# Reshaping a nanobody against a Fis family transcriptional regulator

The surface covered by the nanobody combined helices with a beta strand on its target, a Fis family transcriptional regulator from Gammaproteobacteria. Hydrophobic, polar and acidic side chains lay close together there. Every structure and outcome described here came from computation and reflected the predicted quality of an interface, with no experiment behind it.

Target sequence: MKKTDKKHEKAIITALTKVCDQAMETFEGFQWLTHQVDFNDISRSIKVTCVFETRAQVSHFIGSPTGGEKRKEMSRLIQSELKPLGIQLQDSFKQIKFDSEEACLEEHQGKWNHRLGNL

Starting nanobody: EVQLVESGGGLVQPGGSLRLSCAASGFEIEYAISSWVRQAPGKGLEWIGRILFSGRTKYNPSLKSLVTISRDNSKNTLYLQMNSLRAEDTATYYCATLALLPNAGVDPYWGQGTTVTVSS

Modelled complex:
């Protein structure tokens, strides 16, 4: 890993920890988030997965009239913390995902690395 | 290698207090979400609480008044303070952590547990 990649990695982690802490205060059911990134093309490759406790919480968050505004709020928060790093998401609908512990338990036996395609 | 080692368990009288420690190695605890979980004999896992990156905490509402989670980043150690202990608090206590590193797994790492027994 290049030393500039390590610097970018730490900067991204720092930005996303702020998002995570704020989301815990703001959105009912929010549990944690994670990211995947290819340092050869950060802006196009970065993917943030926001994890809630239950399937119902995700459905409410993204599918209700009030939830649609909350989804936009989460997306704006993520983008606002990444922008100072020079990271501009190319397609936020594809790059910001919402998921649940319940879904992972039922579909992947709780193994997030399998569900996200990580090792 | 990521390791979590719990310590500080033992026998304590009802009404007593105990502080458990979870020493982390292989990662910086400052960049992880860390949790305390317990399992009473013959029972399922019960979530106690978690500490976020900023140091903010979230607790199981039924335990919130009895427990405090903290960490010391310079010692890379997570703590669980328990007060007003009762017999139903007898359990094996585990720490678990989830790191937000790009190439780290997102599955939690678990410690081996430390046993707390509350008995007269």

Residues were numbered sequentially along each chain, not by an antibody convention. All mutations were in the nanobody's binding loops, CDR1, CDR2 and CDR3. Each round began from the running best, and its mutations were kept only if the variant was superior. The starting design had no reliably predicted placement on the target.

## The binding loops

Round 1 paired Ser54Ala in CDR2 with Val106Pro in CDR3 and was inferior to the starting design by the score. It removed a hydroxyl group from one loop and restricted the backbone of the other. Neither design had a dependable pose, so contacts could not explain the result.

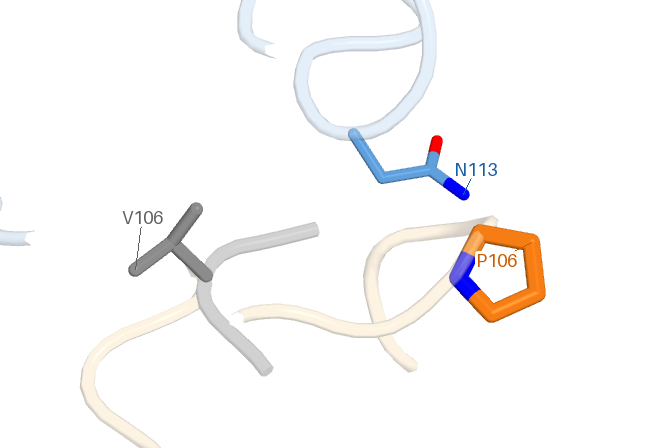
Val106Pro near target Asn113, with the old binder laid onto the new pose; close-ups show the old side chain in gray, the new one in orange and target residues in blue. These views use one predicted model apiece and draw its polar contacts as dashes; the discussion ignores those that don't recur across predictions.

In round 2, Asn103Glu and Gly105Glu were predicted to diminish binding. Both added negative charge to CDR3, and the second also took away a flexible glycine. Extra carboxylates might have suited a partly acidic surface poorly, but the placement was too uncertain to tell.

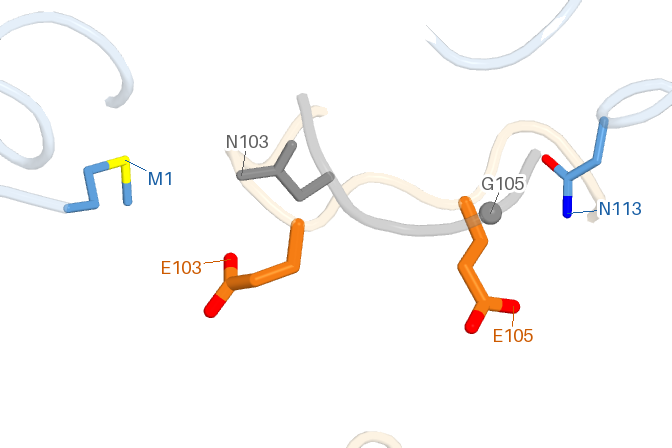
Gly105Glu and Asn103Glu with target Met1 and Asn113.

Leu52Val and Phe53Gln, neighbours in CDR2, made round 3 inferior by the score. One shortened an aliphatic side chain and the other exchanged an aromatic ring for an amide. The loop became less hydrophobic, with no trustworthy contacts before or after.

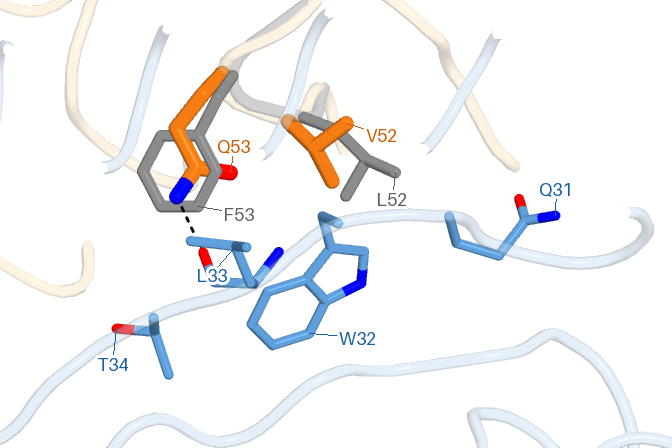
Phe53Gln and Leu52Val with target Gln31 to Thr34, the old binder laid onto the new pose.

Round 4 introduced Arg50Asp and Lys58Tyr, which were predicted to diminish binding. CDR2 lost two positive charges and gained a negative one. With the nanobody's position unresolved, the decline could not be traced to any particular charge pair.

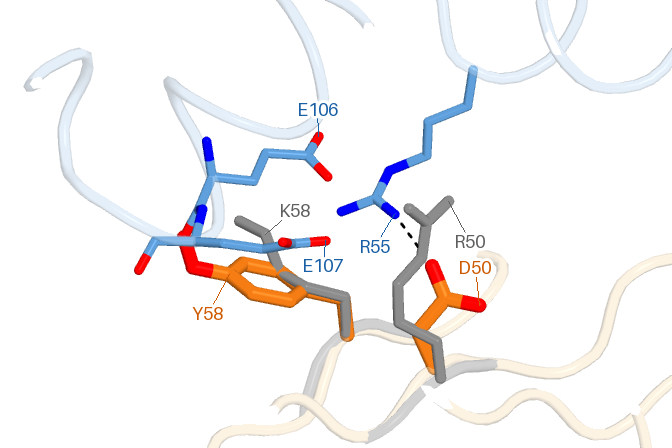
Arg50Asp and Lys58Tyr with target Arg55, Glu106 and Glu107, the old binder laid onto the new pose.

With Phe53Ile and Ser54Gly, round 5 came out inferior by the score. A branched aliphatic group replaced the CDR2 ring, and glycine gave the adjacent backbone more freedom. No credible binding arrangement emerged.

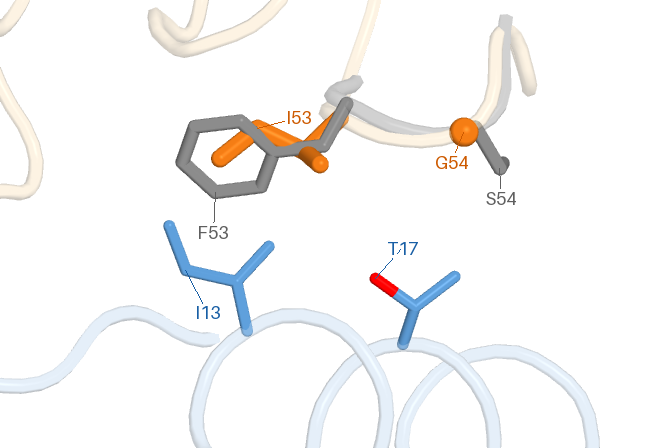
Phe53Ile and Ser54Gly with target Ile13 and Thr17, the old binder laid onto the new pose.

Round 6 combined Arg50Asn in CDR2 with Pro102Lys in CDR3, and the prediction was for diminished binding. In effect, a positive charge moved between loops while CDR3 gave up a rigid proline. The modelled contacts were too doubtful to interpret.

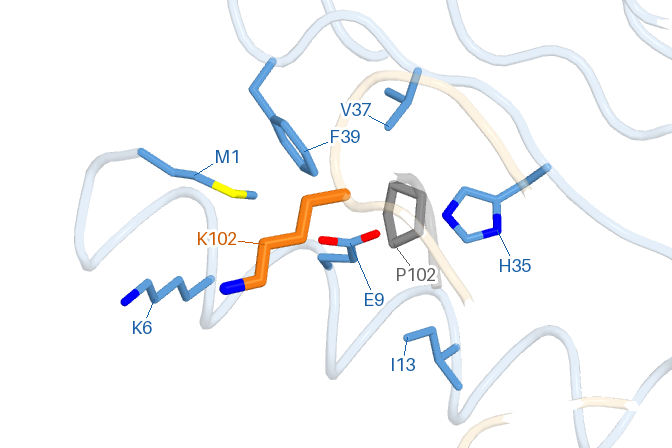
Pro102Lys with target residues including Lys6, Glu9, Ile13 and His35.

Leu101His and Pro102Asp, in round 7, were inferior by the score to the running best, still the starting design. They turned a nonpolar stretch of CDR3 polar without settling where the nanobody sat.

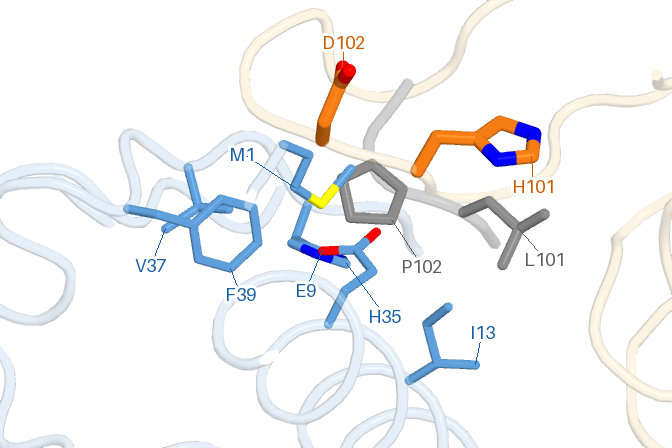
Pro102Asp and Leu101His with target residues including Glu9, Ile13, His35 and Phe39.

In round 8, Tyr31Phe in CDR1 and Phe53Met in CDR2 were predicted to diminish binding. The first removed a hydroxyl from a ring, and the second replaced a ring with a flexible thioether. No reliable pose was available to show why the pair fared worse.

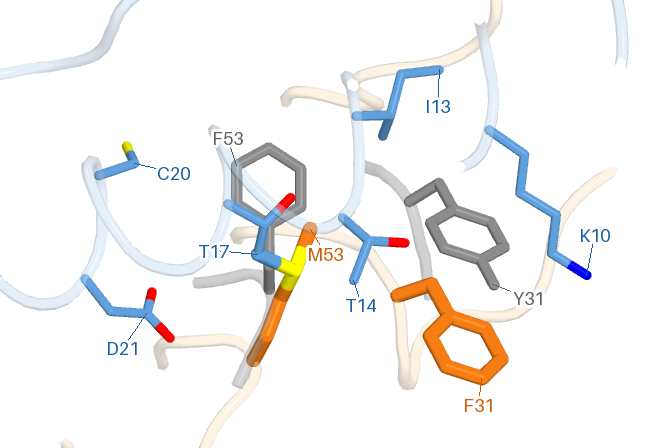
Phe53Met and Tyr31Phe with target residues including Thr14, Thr17 and Asp21.

Round 9 brought Leu98Val, Leu101Phe, Pro102Phe and Asp107Phe into CDR3 and was about level with the running best by the score. The loop became far more aromatic and lost a charge, yet the added hydrophobic surface did not define a pose. These mutations were not kept.

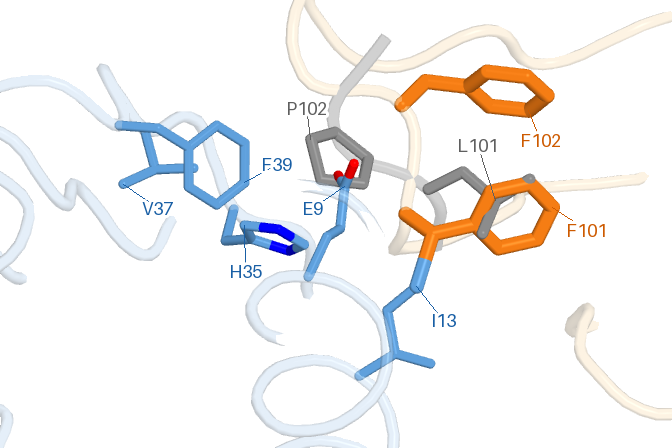
Pro102Phe and Leu101Phe with target Glu9, Ile13, His35, Val37 and Phe39.

Leu52Val with Phe53Tyr left round 10 inferior by the score, again without a firm placement. Unlike round 3, it preserved an aromatic ring in CDR2. The two rounds shared Leu52Val, but neither tested it alone.

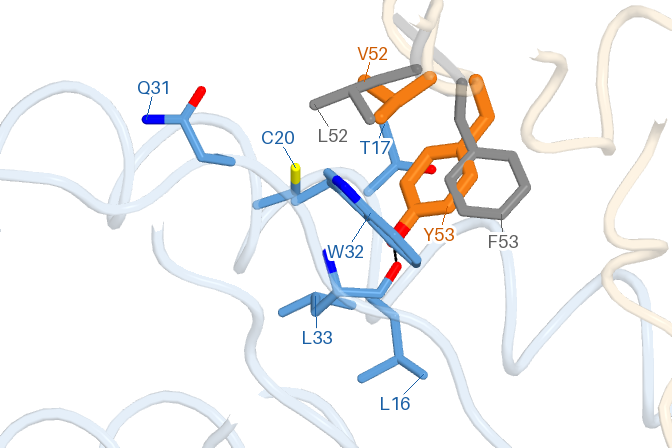
Phe53Tyr and Leu52Val with target residues including Leu16, Cys20, Trp32 and Leu33, the old binder laid onto the new pose.

Round 11 joined Ser54Gly to Leu101Phe and was predicted to diminish binding. CDR2 lost a small polar side chain while CDR3 gained bulk. The uncertain complex offered no explanation, and the starting design remained the running best.

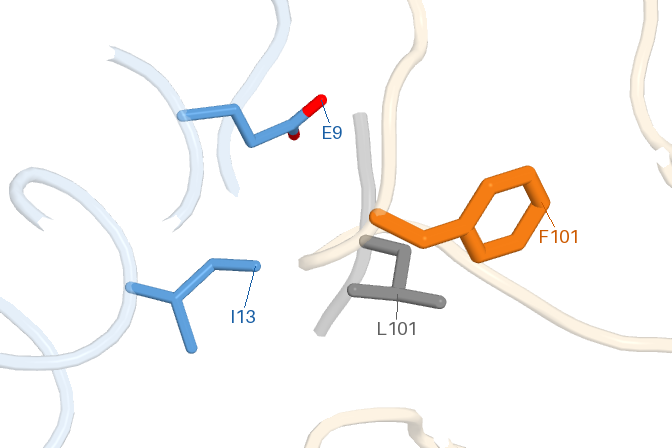
Leu101Phe with target Glu9 and Ile13.

## The C-terminal half of CDR3

In round 12, Lys58Glu in CDR2, together with Asn103Gly, Gly105Pro and Val106Pro in CDR3, was predicted to boost binding. Where there had been no dependable contacts, a well-defined pose appeared. The backbone of binder Gly103 hydrogen-bonded to Thr34 and to the backbone of His35, both in the target strand. Binder Pro105 rested against target Trp32 and Trp112, and binder Pro106 also met Trp32. Binder Glu58 only grazed target Glu25.

Proline rings fit well against aromatic faces and limit a loop's motion, which may have helped CDR3 line up with the strand. No single mutation could take the credit, however, and Val106Pro had been part of an inferior pair in round 1. All four were carried forward.

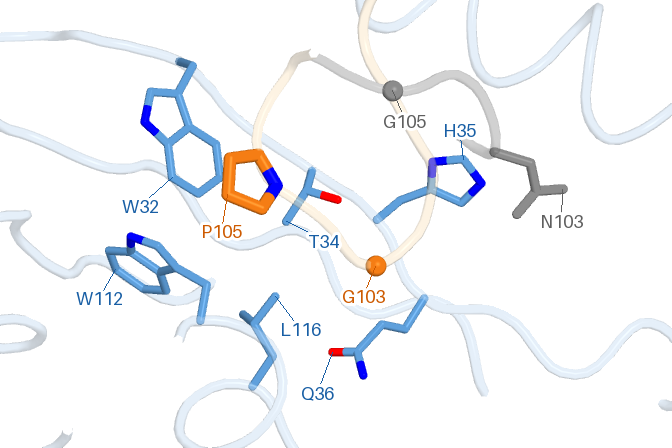
Asn103Gly and Gly105Pro with target residues including Trp32, Thr34, His35 and Trp112, the old binder laid onto the new pose.

Round 13 made Phe53Asp, Ala104Ile, Pro105Phe and Pro106Val, and was far inferior by the score. In the running best, binder Phe53 lay against target Lys18 and Asp21, with a backbone hydrogen bond to the latter. The backbone of binder Ala104 bonded to target Thr34, and the prolines covered target Trp32. The variant could no longer be placed reliably. An aspartate beside target Asp21 may have been repelled, while bulkier residues and the loss of both prolines may have distorted CDR3.

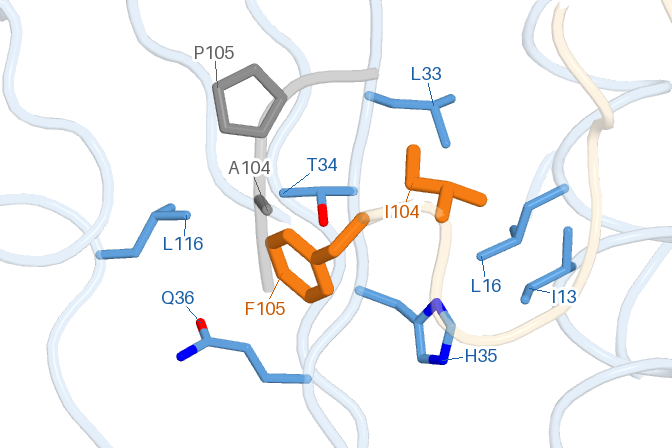
Pro105Phe and Ala104Ile with target residues including Leu33, Thr34, His35 and Leu116, the variant laid onto the earlier design's pose.

## CDR1, CDR3 and the helical face

Tyr31Asn in CDR1 and Leu100Val in CDR3, the mutations of round 14, were predicted to boost binding greatly. Binder Leu100 had nestled among target Leu16, Thr17, Cys20 and Leu33, where helix met strand. Valine kept those partners and added a hydrogen bond from its backbone to Thr17, perhaps because a shorter side chain let the loop approach more closely. Binder Tyr31 had touched target Thr14, whereas Asn31 leaned on target Lys18.

Other contacts shifted too. The backbones of binder Phe53 and Ser54 lost their hydrogen bonds to target Asp21, while that of binder Ile33 gained one. Phe53 now contacted target Gln22 and bonded through its backbone to target Glu25. The effects of the two mutations could not be separated, and both entered the running best.

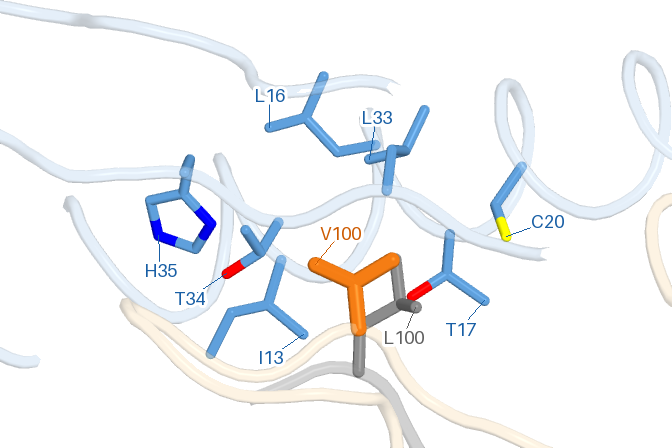
Leu100Val with target residues including Leu16, Thr17, Cys20 and Leu33.

Round 15, comprising Ala32Lys, Arg50Tyr, Val100Tyr and Gly103Thr, was inferior by the score by a wide margin. Binder Ala32 and Arg50 had made only glancing contact with target Asp21 and Met24, respectively. Binder Val100 had occupied the hollow between helix and strand, and Gly103 had bonded along the strand. Afterwards, no convincing pose remained. Tyrosine may have been too large for the hollow, or branched threonine may have strained the loop, though any of the four could have contributed.

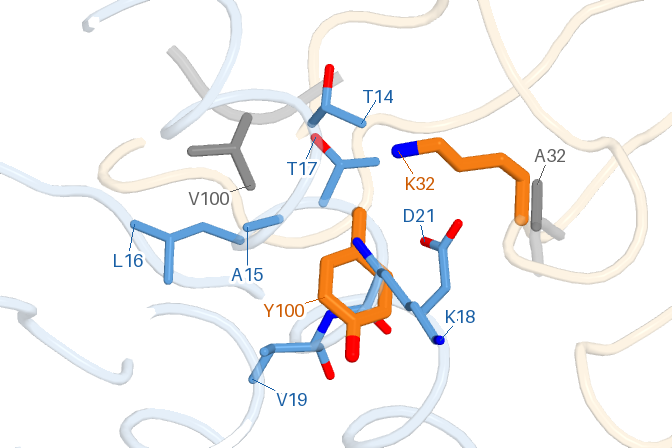
Val100Tyr and Ala32Lys with target residues including Leu16, Thr17, Lys18 and Asp21, the variant laid onto the earlier design's pose.

## The middle of CDR3 and its neighbouring loops

In round 16, Pro102Thr and Gly103Asn were predicted to diminish binding sharply. Binder Pro102 had sat against target Glu9 and His35, which threonine merely brushed. The nanobody adopted a different pose, in which Asn103 lacked glycine's hydrogen bonds to target Thr34 and His35. Instead it touched target Val37 and bonded to that residue's backbone. The pair seemed to have upset the alignment of CDR3 with the strand, and it was discarded.

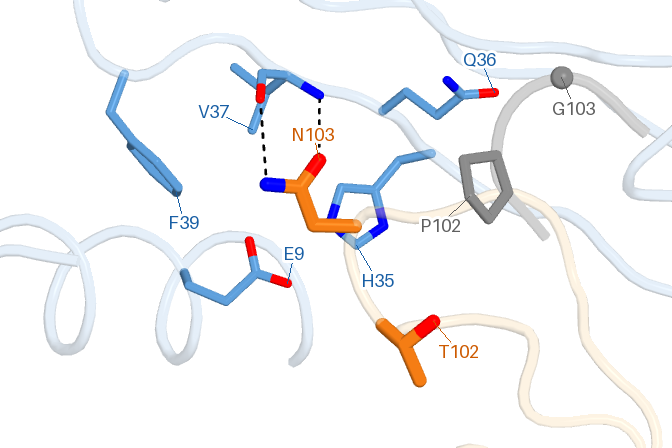
Gly103Asn and Pro102Thr with target residues including Glu9, His35, Gln36 and Val37, the old binder laid onto the new pose.

Round 17 coupled Ile33Val in CDR1 with Gly103Asn and was superior by the score. This time binder Asn103 retained the backbone hydrogen bonds to target Thr34 and His35. It also lay against target Gln36 and hydrogen-bonded to it, using an amide that glycine lacked. Binder Val33 still covered target Asp21 and Met24, though without isoleucine's backbone bond to Asp21. Binder Asn31 and Phe53 both lost their packing against target Lys18.

Both mutations were kept, returning position 103 to its starting identity. Asparagine could evidently fit there, so suspicion for round 16 fell on the loss of Pro102, although that change was never made alone.

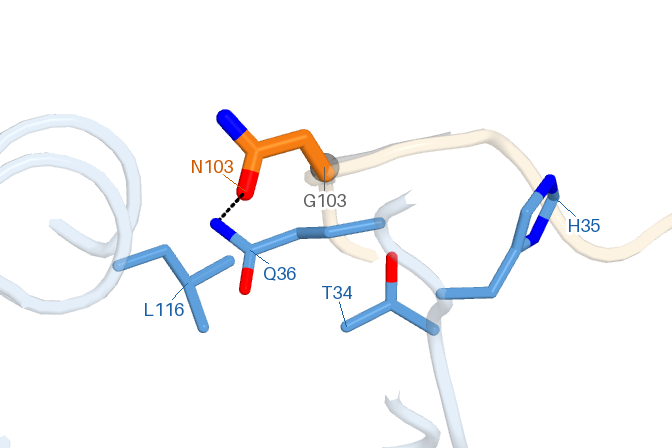
Gly103Asn with target Thr34, His35, Gln36 and Leu116.

Ser54Gly and Leu101Ile, in round 18, were predicted to diminish binding severely. Binder Ser54 had hydrogen-bonded to target Glu25 through both backbone and hydroxyl, and the backbone of binder Leu101 had bonded to target Thr34. The variant had no dependable placement. Glycine could not supply the hydroxyl, and isoleucine, branching close to the backbone, may have disturbed the fit along the strand. Either could have caused the decline, and neither was kept.

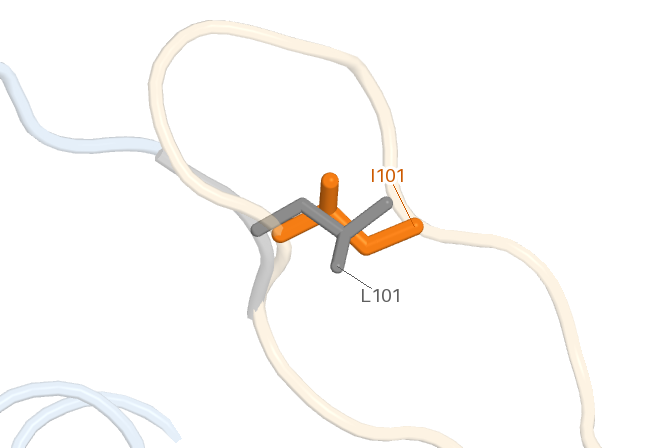
Leu101Ile, with no target residue close enough to be drawn.

## The interface as a whole

The best design overall came from round 17 and was far superior to the start by the score. It carried Tyr31Asn, Ile33Val, Lys58Glu, Leu100Val, Gly105Pro and Val106Pro, and its interface was predicted with confidence.

Final nanobody: EVQLVESGGGLVQPGGSLRLSCAASGFEIENAVSSWVRQAPGKGLEWIGRILFSGRTEYNPSLKSLVTISRDNSKNTLYLQMNSLRAEDTATYYCATLAVLPNAPPDPYWGQGTTVTVSS

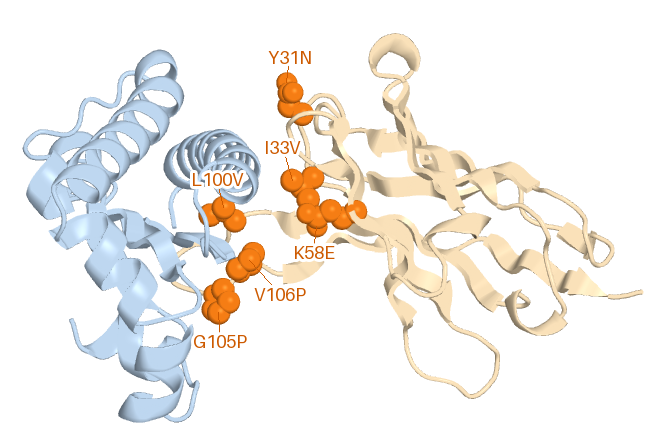
The whole final complex, with the target in pale blue, the binder in pale orange and side chains that differ from the start as orange spheres.

The predictions favored a CDR3 whose backbone followed the target strand, with binder Leu101, Asn103 and Ala104 bonding to target Thr34 and Asn103 also pairing with target His35. An amide at binder position 103 could additionally reach target Gln36. Compact nonpolar side chains flanked these bonds: binder Val100 in the hollow lined by target Leu16, Thr17, Cys20 and Leu33, a proline at 102 against target Glu9 and His35, and prolines at 105 and 106 over the patch formed by target Trp32 and Trp112.

Along the helix, the favored design placed a small aliphatic residue at binder position 33 over target Asp21 and Met24, and an aromatic ring at 53 against target Asp21 and Gln22. CDR2 surrounded target Glu25, with packing from Leu52, a hydroxyl from Ser54 and a salt bridge from Arg56.

The predictions disfavored combinations that put a large ring at binder position 100, an acid at 53 or extra bulk at 104 and 105, as well as those that removed the CDR3 prolines or altered Ser54 and Leu101. Because every mutation came with others, these cautions applied more firmly to the combinations than to any one residue.